Designing a minibinder against a bacterial YegP family protein

The target is a bacterial protein of the YegP family, or possibly one domain of it. Its binding site includes the strand from isoleucine to glycine near the middle of the chain, the C-terminal strand, and neighboring surfaces of the helices and sheet. The binder is a 71-residue miniprotein that meets this site mainly through its own strands.

Target sequence: MESVRKNAVAANLEDQTVEGFETQKNPKFEVYQDKKGEYRFRLKSSNGQIIAVGEGYKAKAGCLNGIESIKKNAPEADVKEV

Starting binder sequence: MPYIMKTNDGILIPYFDKNGDLIVIYITPKETRIFRVPRDLTKDGYAVVIDPEKDKFYIFSVKRKKFYELN

The predicted pose of the binder on its target:
């Protein structure tokens, strides 16, 4: 959890679904489409490690909402057990 | 065909079982781990969170706005 707390708020957004997108520096959220055309994200830490991967969304807005929810809730998160 | 999430050392294979619970299979060359996540936690979206230094996994629940440790 410490890596997500550290990296999520500082992370840039690299929306790879936009034609001609510009590569962003880590830490970053990468937004992409999978083979079925669903929108997904991954969070890369400052050293380039993958520290979060999102589920597929039919609309980009759902994917972006997931990213914003992580950014809002990671800094002070108390971890629960399943 | 299930979706395969690439990770630093292996892959994650998430899928929903017949009851709607999320099954996450983590596969590396050296091990396989299987996690079950109750459907209530994933209903409005989820993310798998990875702590590679502590070798721990979490689910972020969009609905609950909370992180849950997987065991």
């Amino acid at each position: 959890m410490e890596s997500v707390r550290k990296n999520a708020v500082a992370a840039n957004l690299e929306d790879q679904t936009v034609e001609g997108f510009e590569t962003q520096k880590n830490p970053k959220f990468e937004v992409y489409q999978d083979k079925k055309g669903e929108y997904r994200f991954r969070l890369k830490s400052s050293n380039g490690q993958i520290i979060a991967v999102g589920e597929g969304y039919k609309a980009k807005a759902g994917c972006l909402n997931g990213i914003e929810s992580i950014k809002k809730n990671a800094p002070e998160a108390d971890v629960k057990e399943v | 065909m299930p979706y395969i999430m690439k990770t630093n050392d292996g892959i994650l294979i998430p899928y929903f079982d017949k009851n709607g619970d999320l099954i996450v299979i983590y596969i590396t060359p050296k091990e396989t781990r299987i996690f079950r996540v109750p459907r209530d936690l994933t209903k409005d979206g989820y993310a798998v969170v990875i702590d590679p230094e502590k070798d721990k996994f979490y689910i972020f629940s969009v609905k609950r706005k909370k992180f849950y440790e997987l065991n």

All structures here are computed, and every statement about binding is a prediction drawn from a modeled interface, with nothing measured. Each trial makes its substitutions in the best design so far and is compared with that design.

1. D40E is predicted to leave binding about the same. Binder position 40 lies in a loop, where neither aspartate nor the longer glutamate keeps in contact with the target. Elsewhere, binder Glu69 is no longer close to the like charge of target Glu81, but this brings no evident gain. The starting design stays in place.

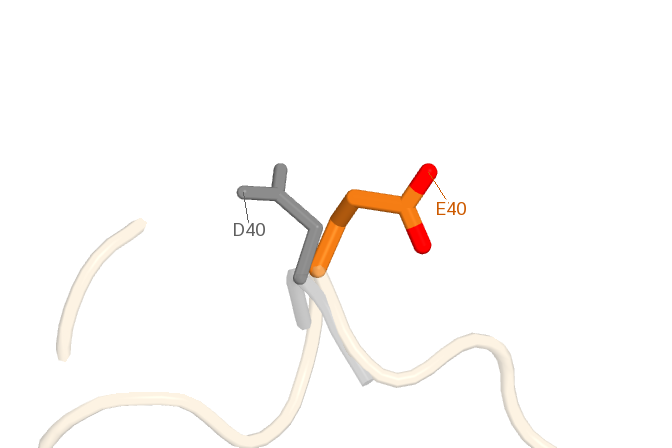
D40E, with the old side chain in gray and the new one in orange; target residues, blue in the close-ups, are too distant to appear here. Dashes in these pictures mark polar contacts in a single prediction; the text follows the consensus of the predictions, so the two can differ.

2. D44R + V49Y is computed to be strongly unfavorable and is dropped. Binder loop residue 44 only grazes target Glu55, whether it is aspartate or arginine. In binder strand 5, Val49 rests against target Val4, whereas tyrosine also reaches target Ala52 and Ile70, and binder Phe67 loses its own contact with Val4. The large ring may crowd a spot suited to valine, though the two substitutions are not tested separately.

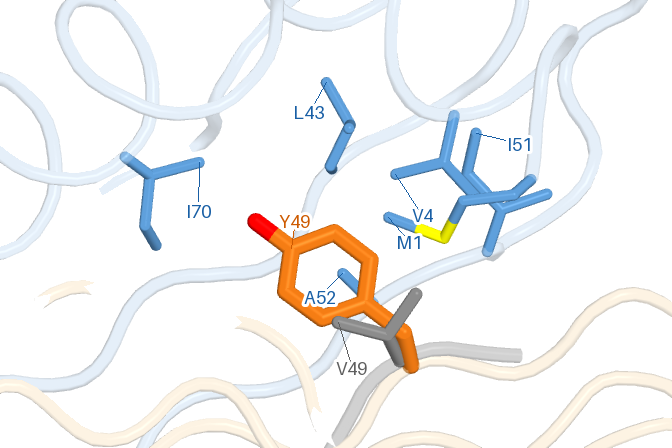
V49Y among target Met1, Val4, Leu43, Ile51, Ala52 and Ile70.

3. K6Y makes no appreciable difference to predicted binding and is not kept. Lys6, in binder strand 1, has only glancing contact with target Ile50 and Val53, and tyrosine merely brushes Ile50. An aromatic ring probably finds too little surface to bury here.

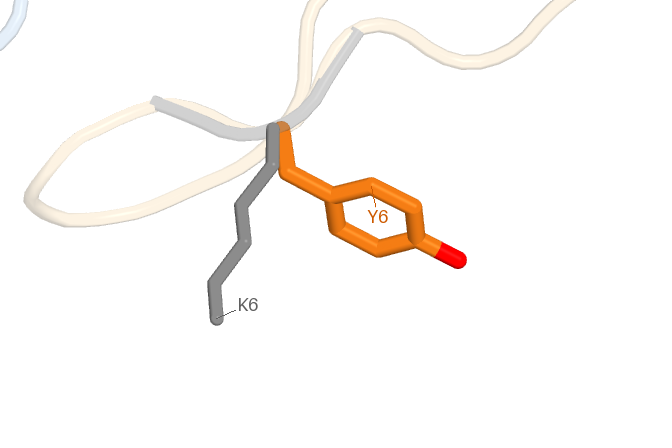
K6Y, with no target residue near enough to be drawn.

4. Y58A is predicted to weaken binding. Tyr58, in binder strand 6, lies against target Met1 and Val79, and alanine maintains neither contact. The likely cost is the loss of a broad ring that covers these hydrophobic side chains, which a methyl group cannot reach. Tyrosine stays.

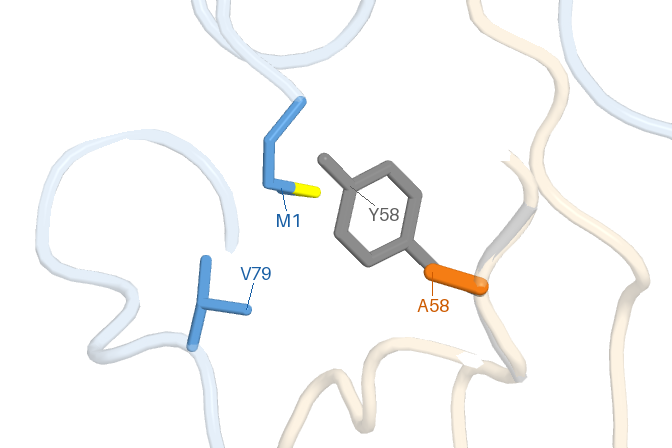
Y58A beside target Met1 and Val79.

5. E69L is computed to be about neutral and is set aside. Leucine removes the like-charge pairing between Glu69, in binder strand 7, and target Glu81, while binder Lys65 gains contact with target Asn73. The main-chain hydrogen bonds from position 69 to target Lys80 and Val82 persist, suggesting that the backbone matters more here than the side chain.

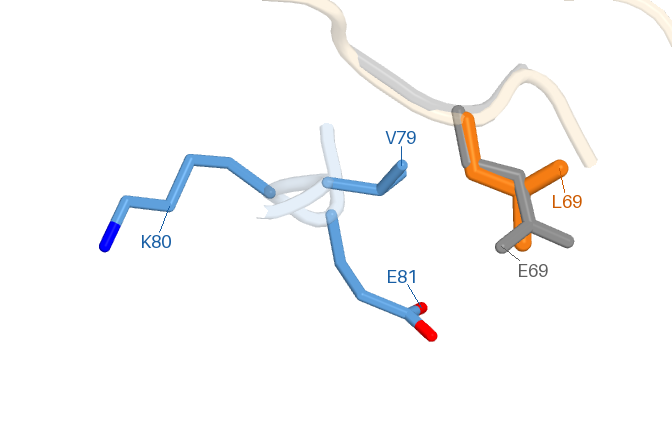
E69L alongside target Val79, Lys80 and Glu81.

6. Y46W + A47Y is predicted to weaken binding greatly, and neither substitution is kept. In binder strand 5, Trp46 gains a side-chain hydrogen bond to target Glu55 but loses the backbone-to-backbone bond that tyrosine makes with it. Binder Ala47 touches target Phe41, while Tyr47 also presses on target Gly54, Gly66 and Ile70 and hydrogen-bonds to target Tyr57. More contacts need not mean a better fit: the added bulk may disturb the strand pairing, although either substitution could be responsible.

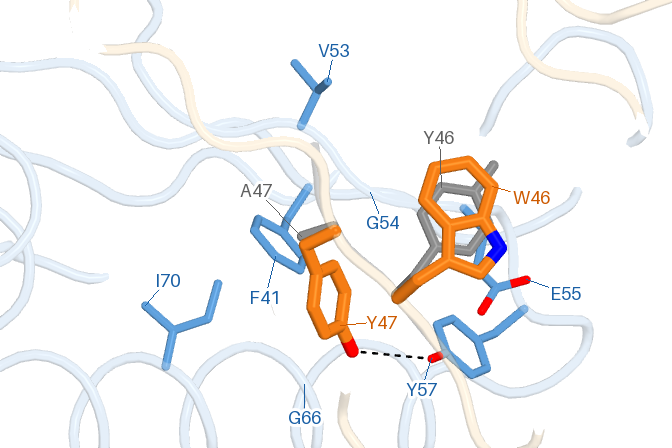
Y46W + A47Y with target Phe41, Val53, Gly54, Glu55, Tyr57, Gly66 and Ile70.

7. N8F is computed to be unfavorable. Binder Asn8, in a loop, sits against target Gln49 and Ile50 and hydrogen-bonds to the Ile50 backbone. Phenylalanine retains only the Gln49 contact, and its ring cannot replace the amide as a partner for exposed backbone. That loss plausibly outweighs a new hydrogen bond from binder Tyr58 to the main chain of target Met1. Asparagine is retained.

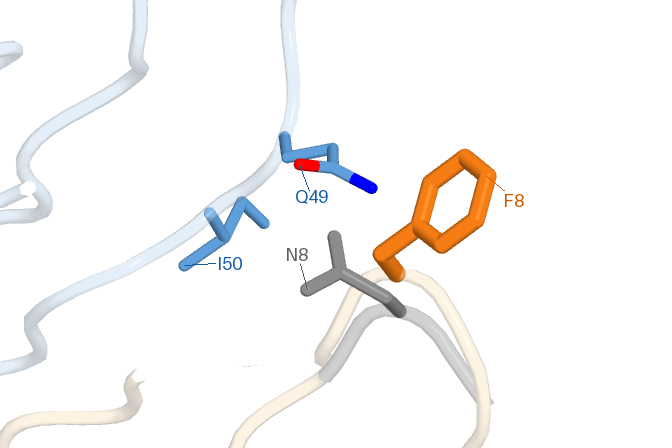
N8F next to target Gln49 and Ile50.

8. With V48T, binding is predicted to weaken sharply, so valine stays. Val48, in binder strand 5, pairs its backbone with target Val53 and also makes nonpolar contact with it. Threonine has nearly the same shape but trades a methyl for a hydroxyl, which may be costly to bury. The variant cannot be placed reliably on the target, so its contacts are unknown and this explanation is tentative.

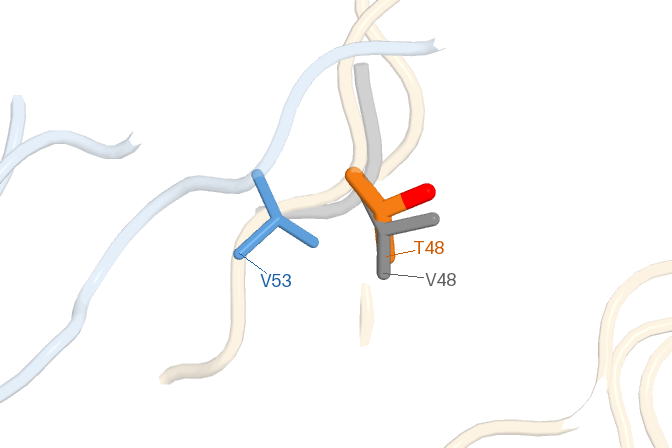
V48T near target Val53, with the variant superimposed on the earlier design's pose.

9. L12A is computed to be unfavorable and is discarded. Leu12, in binder strand 2, only skims target Val53, and alanine has no lasting contact with the target. So light a contact hardly explains the result. Leucine may also support the binder side chains around it.

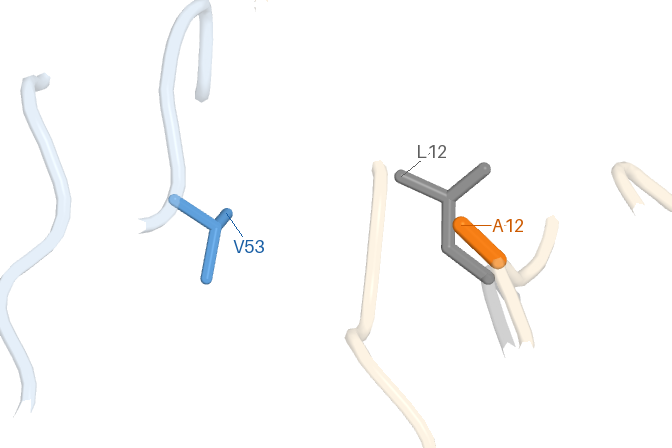
L12A and target Val53.

10. Y3R + K65L leaves predicted binding essentially level and is not adopted. Tyr3, in binder strand 1, hydrogen-bonds to target Tyr32 and lies against target Asp34 and Arg40. Arginine exchanges that hydrogen bond for a salt bridge with Asp34, but also approaches the positive charges of target Lys36 and Arg40, so gains and losses may cancel. Binder residue 65, in strand 7, stays at the fringe of target Ser69 and Asn73.

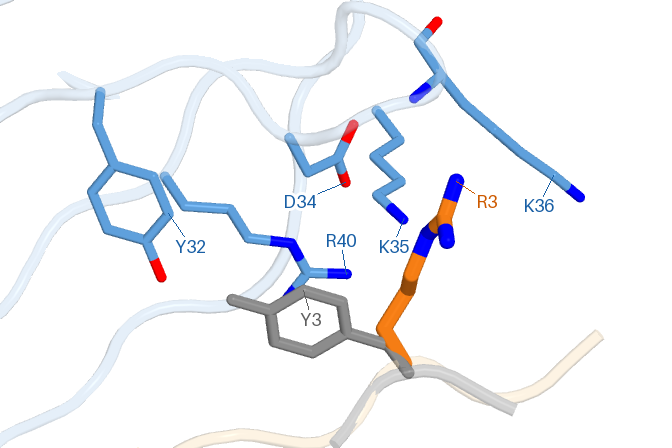
Y3R with target Tyr32, Asp34, Lys35, Lys36 and Arg40.

11. V62L is predicted to strengthen binding, and the variant becomes the best design so far. In a binder loop, Val62 lightly touches target Tyr57, Asn65 and Ser69, while leucine brushes target Tyr57, Gly66, Ser69 and Ile70. Its longer hydrophobic side chain may fit better against the target helix. The contacts explain this only in part, since binder Tyr46 loses its backbone pairing with target Glu55, and binder Tyr68 and Glu69 lose their contacts with target Val82.

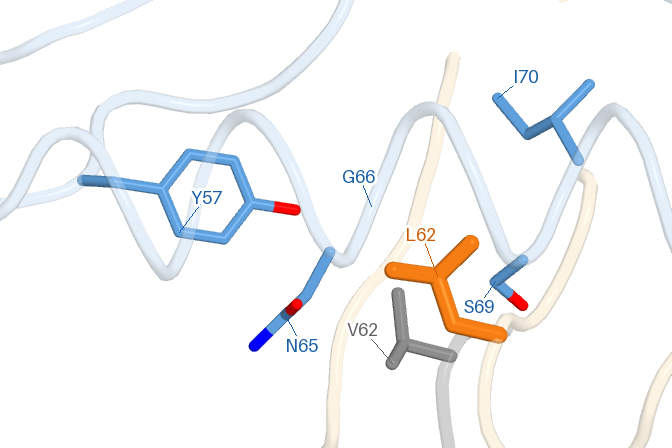
V62L facing target Tyr57, Asn65, Gly66, Ser69 and Ile70.

12. M1E + K66S is computed to be favorable, and both substitutions are carried forward with V62L. Binder residue 1 has no persistent target contact in either form. In the best design so far, Lys66 of binder strand 7 forms a salt bridge with target Asp78 and lies against target Lys80. Serine gives up the bridge but keeps the Lys80 contact. Removing a positive charge beside that lysine may help, as may the binder's more negative net charge, but neither substitution can be credited alone.

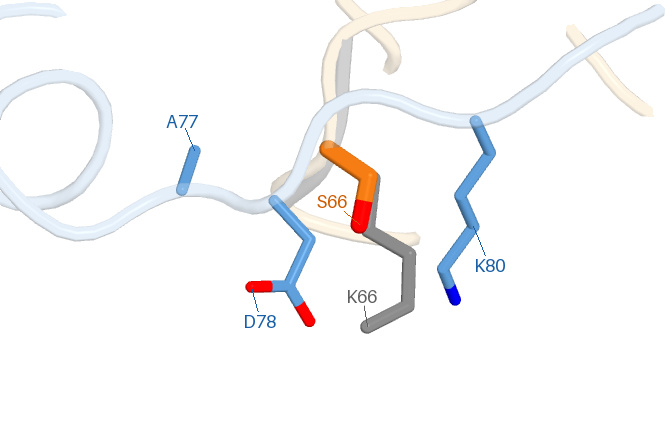
K66S beside target Ala77, Asp78 and Lys80.

13. F67T is predicted to weaken binding and is rejected. Phe67, in binder strand 7, nestles among target Met1, Val4, Arg5, Ala74, Ala77 and Val79. Threonine preserves the backbone hydrogen bonds to target Asp78 and Lys80, but its side chain reaches only Met1. Binder Asp51 also loses its hydrogen bond to the target Met1 backbone, and binder Ser66 loses contact with Lys80. Strand pairing apparently cannot make up for emptying this largely hydrophobic pocket.

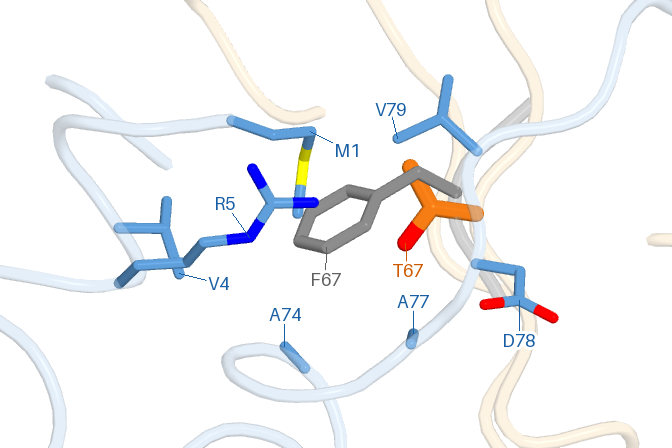
F67T among target Met1, Val4, Arg5, Ala74, Ala77, Asp78 and Val79.

14. P14L is computed to be favorable and joins the best design so far. Pro14, in binder strand 2, makes no sustained target contact, and leucine just reaches target Arg40. Contacts shift elsewhere: binder Met5 gains target Ile50, and binder Leu12 settles against target Val53 as the side chain of binder Val48 eases away from it. Proline lacks a backbone NH and suits strands poorly, so the benefit may come indirectly from a more regular binder sheet.

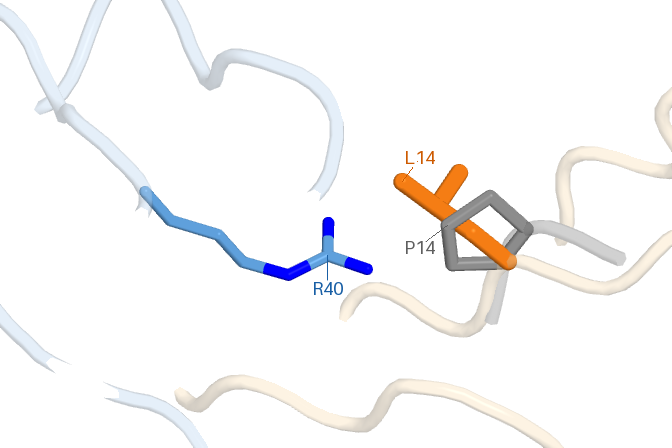
P14L and target Arg40.

15. P52V has little effect on predicted binding, and proline remains. At this binder loop position, both residues make only marginal contact with target Gln49. Binder Ile50 loses its side-chain contact with target Ile51 at no clear cost. Proline is generally easier to accommodate in a loop than in a strand, so there may be little strain to relieve.

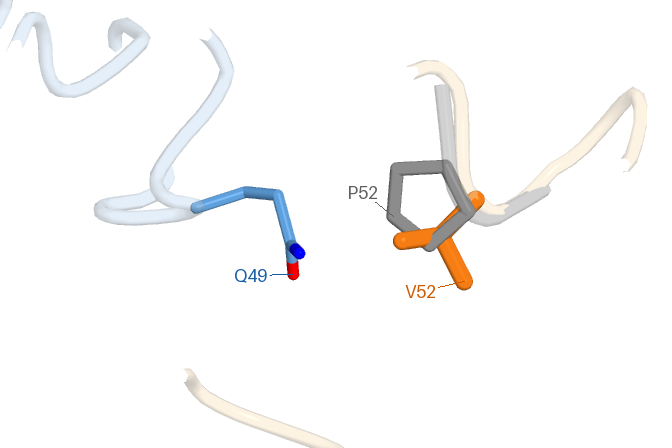
P52V near target Gln49.

16. Y3F is computed to be roughly neutral and is not carried forward. Without the hydroxyl, binder residue 3 loses its hydrogen bond to target Tyr32. The ring still lies against target Tyr32, Asp34 and Arg40, and now meets target Val53 too. Either the hydrogen bond is worth little or the added nonpolar contact offsets its loss.

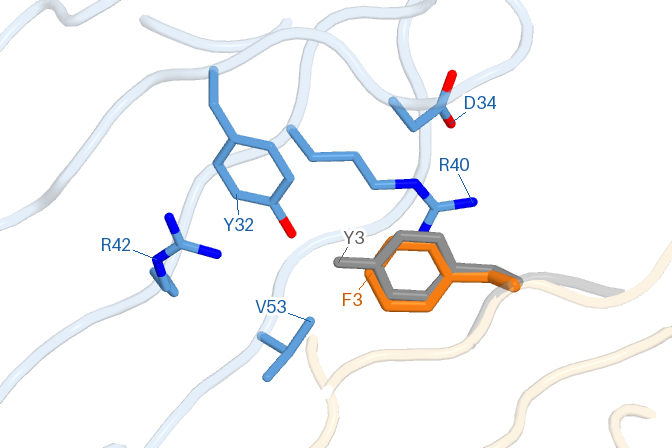
Y3F with target Tyr32, Asp34, Arg40, Arg42 and Val53.

17. Y68L is predicted neither to strengthen nor to weaken binding appreciably, so tyrosine stays. In binder strand 7, Tyr68 leans on target Lys80, whereas leucine contacts target Val82. Binder Glu69 regains its backbone hydrogen bond with Val82, but binder Pro38, Ile50 and Ser66 lose side-chain contact with target Val82, Ile51 and Lys80, respectively. This looks like an even exchange.

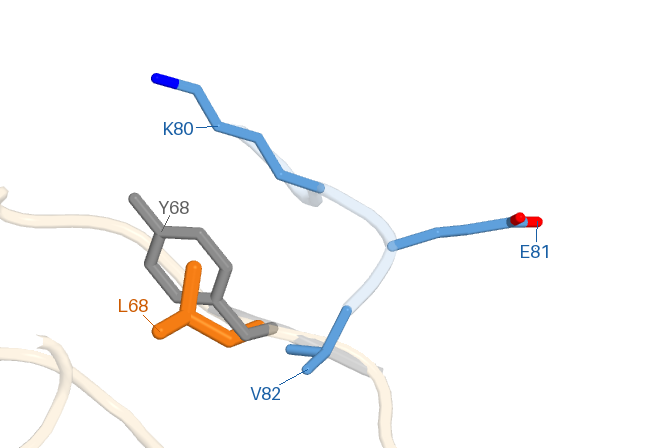
Y68L alongside target Lys80, Glu81 and Val82.

18. For Y3W + M5Q, computed binding is about unchanged, and the pair is left out. In binder strand 1, Trp3 touches target Arg40 and Val53 but gives up target Tyr32 and Asp34. Binder Gln5 keeps methionine's contact with target Ile50, loses Val53 and adds a hydrogen bond to target Arg42. Binder Val48 also takes over from Leu12 against Val53. This mixed polar and nonpolar patch seems to accept several arrangements.

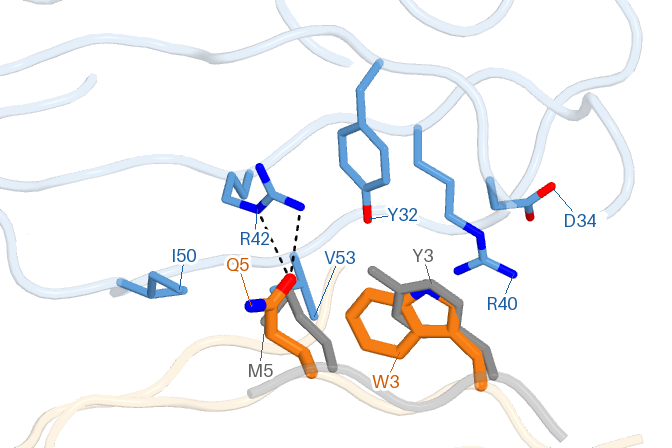
Y3W + M5Q with target Tyr32, Asp34, Arg40, Arg42, Ile50 and Val53.

19. F60W + S66T is computed to be close to neutral and is not kept. Phe60, in binder strand 6, covers target Ile70, Asn73 and Ala74, and tryptophan extends this to target Ala77. Binder Thr66 adds target Asp78 to serine's contact with target Lys80, and binder Glu69 recovers its backbone bond to target Val82. The contacts do not show why these additions bring no gain, though phenylalanine may already cover the useful surface.

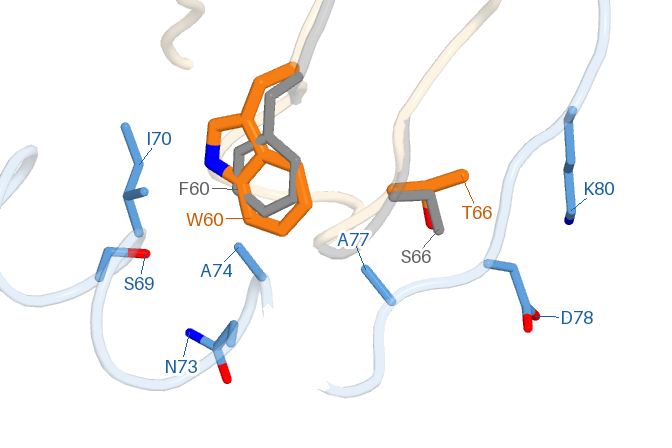
F60W + S66T against target Ser69, Ile70, Asn73, Ala74, Ala77, Asp78 and Lys80.

The best design overall comes from trial 14 and carries M1E + P14L + V62L + K66S. It is predicted to bind much more strongly than the starting design, and its interface is modeled with confidence.

Final binder sequence: EPYIMKTNDGILILYFDKNGDLIVIYITPKETRIFRVPRDLTKDGYAVVIDPEKDKFYIFSLKRKSFYELN

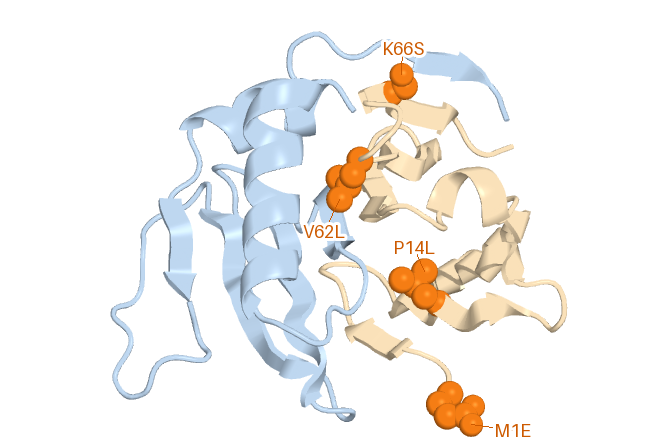
The whole final complex, with the target in pale blue, the binder in pale orange and the side chains of M1E + P14L + V62L + K66S as orange spheres.

The predictions favor a binder that pairs its backbone with both stretches of the target: binder Val48 and Ile50 with target Val53 and Ile51, and binder Phe67 and Glu69 with the segment from target Asp78 to Lys80. Around this pairing they favor large aromatic side chains, with binder Phe67 filling the pocket by target Val4 and Ala74, and binder Tyr58 covering target Met1 and Val79. Phenylalanine or tryptophan appears to serve at binder position 60, against the helix. They also favor nonpolar Val48 and Leu12 in the binder near target Val53, asparagine at binder position 8 to hydrogen-bond with the target backbone, and leucine at binder positions 14 and 62. Binder Ser66 and Glu1 are favored as a pair.

The predictions argue against shrinking binder residues 12, 58 or 67, introducing a hydroxyl at 48, or replacing the amide at 8 with a nonpolar ring. Small residues look safer than tyrosine at binder positions 47 and 49, although that evidence comes from paired substitutions. Binder positions 3, 5, 6, 40, 52, 65, 68 and 69 tolerate the alternatives tried, with no predicted gain in binding.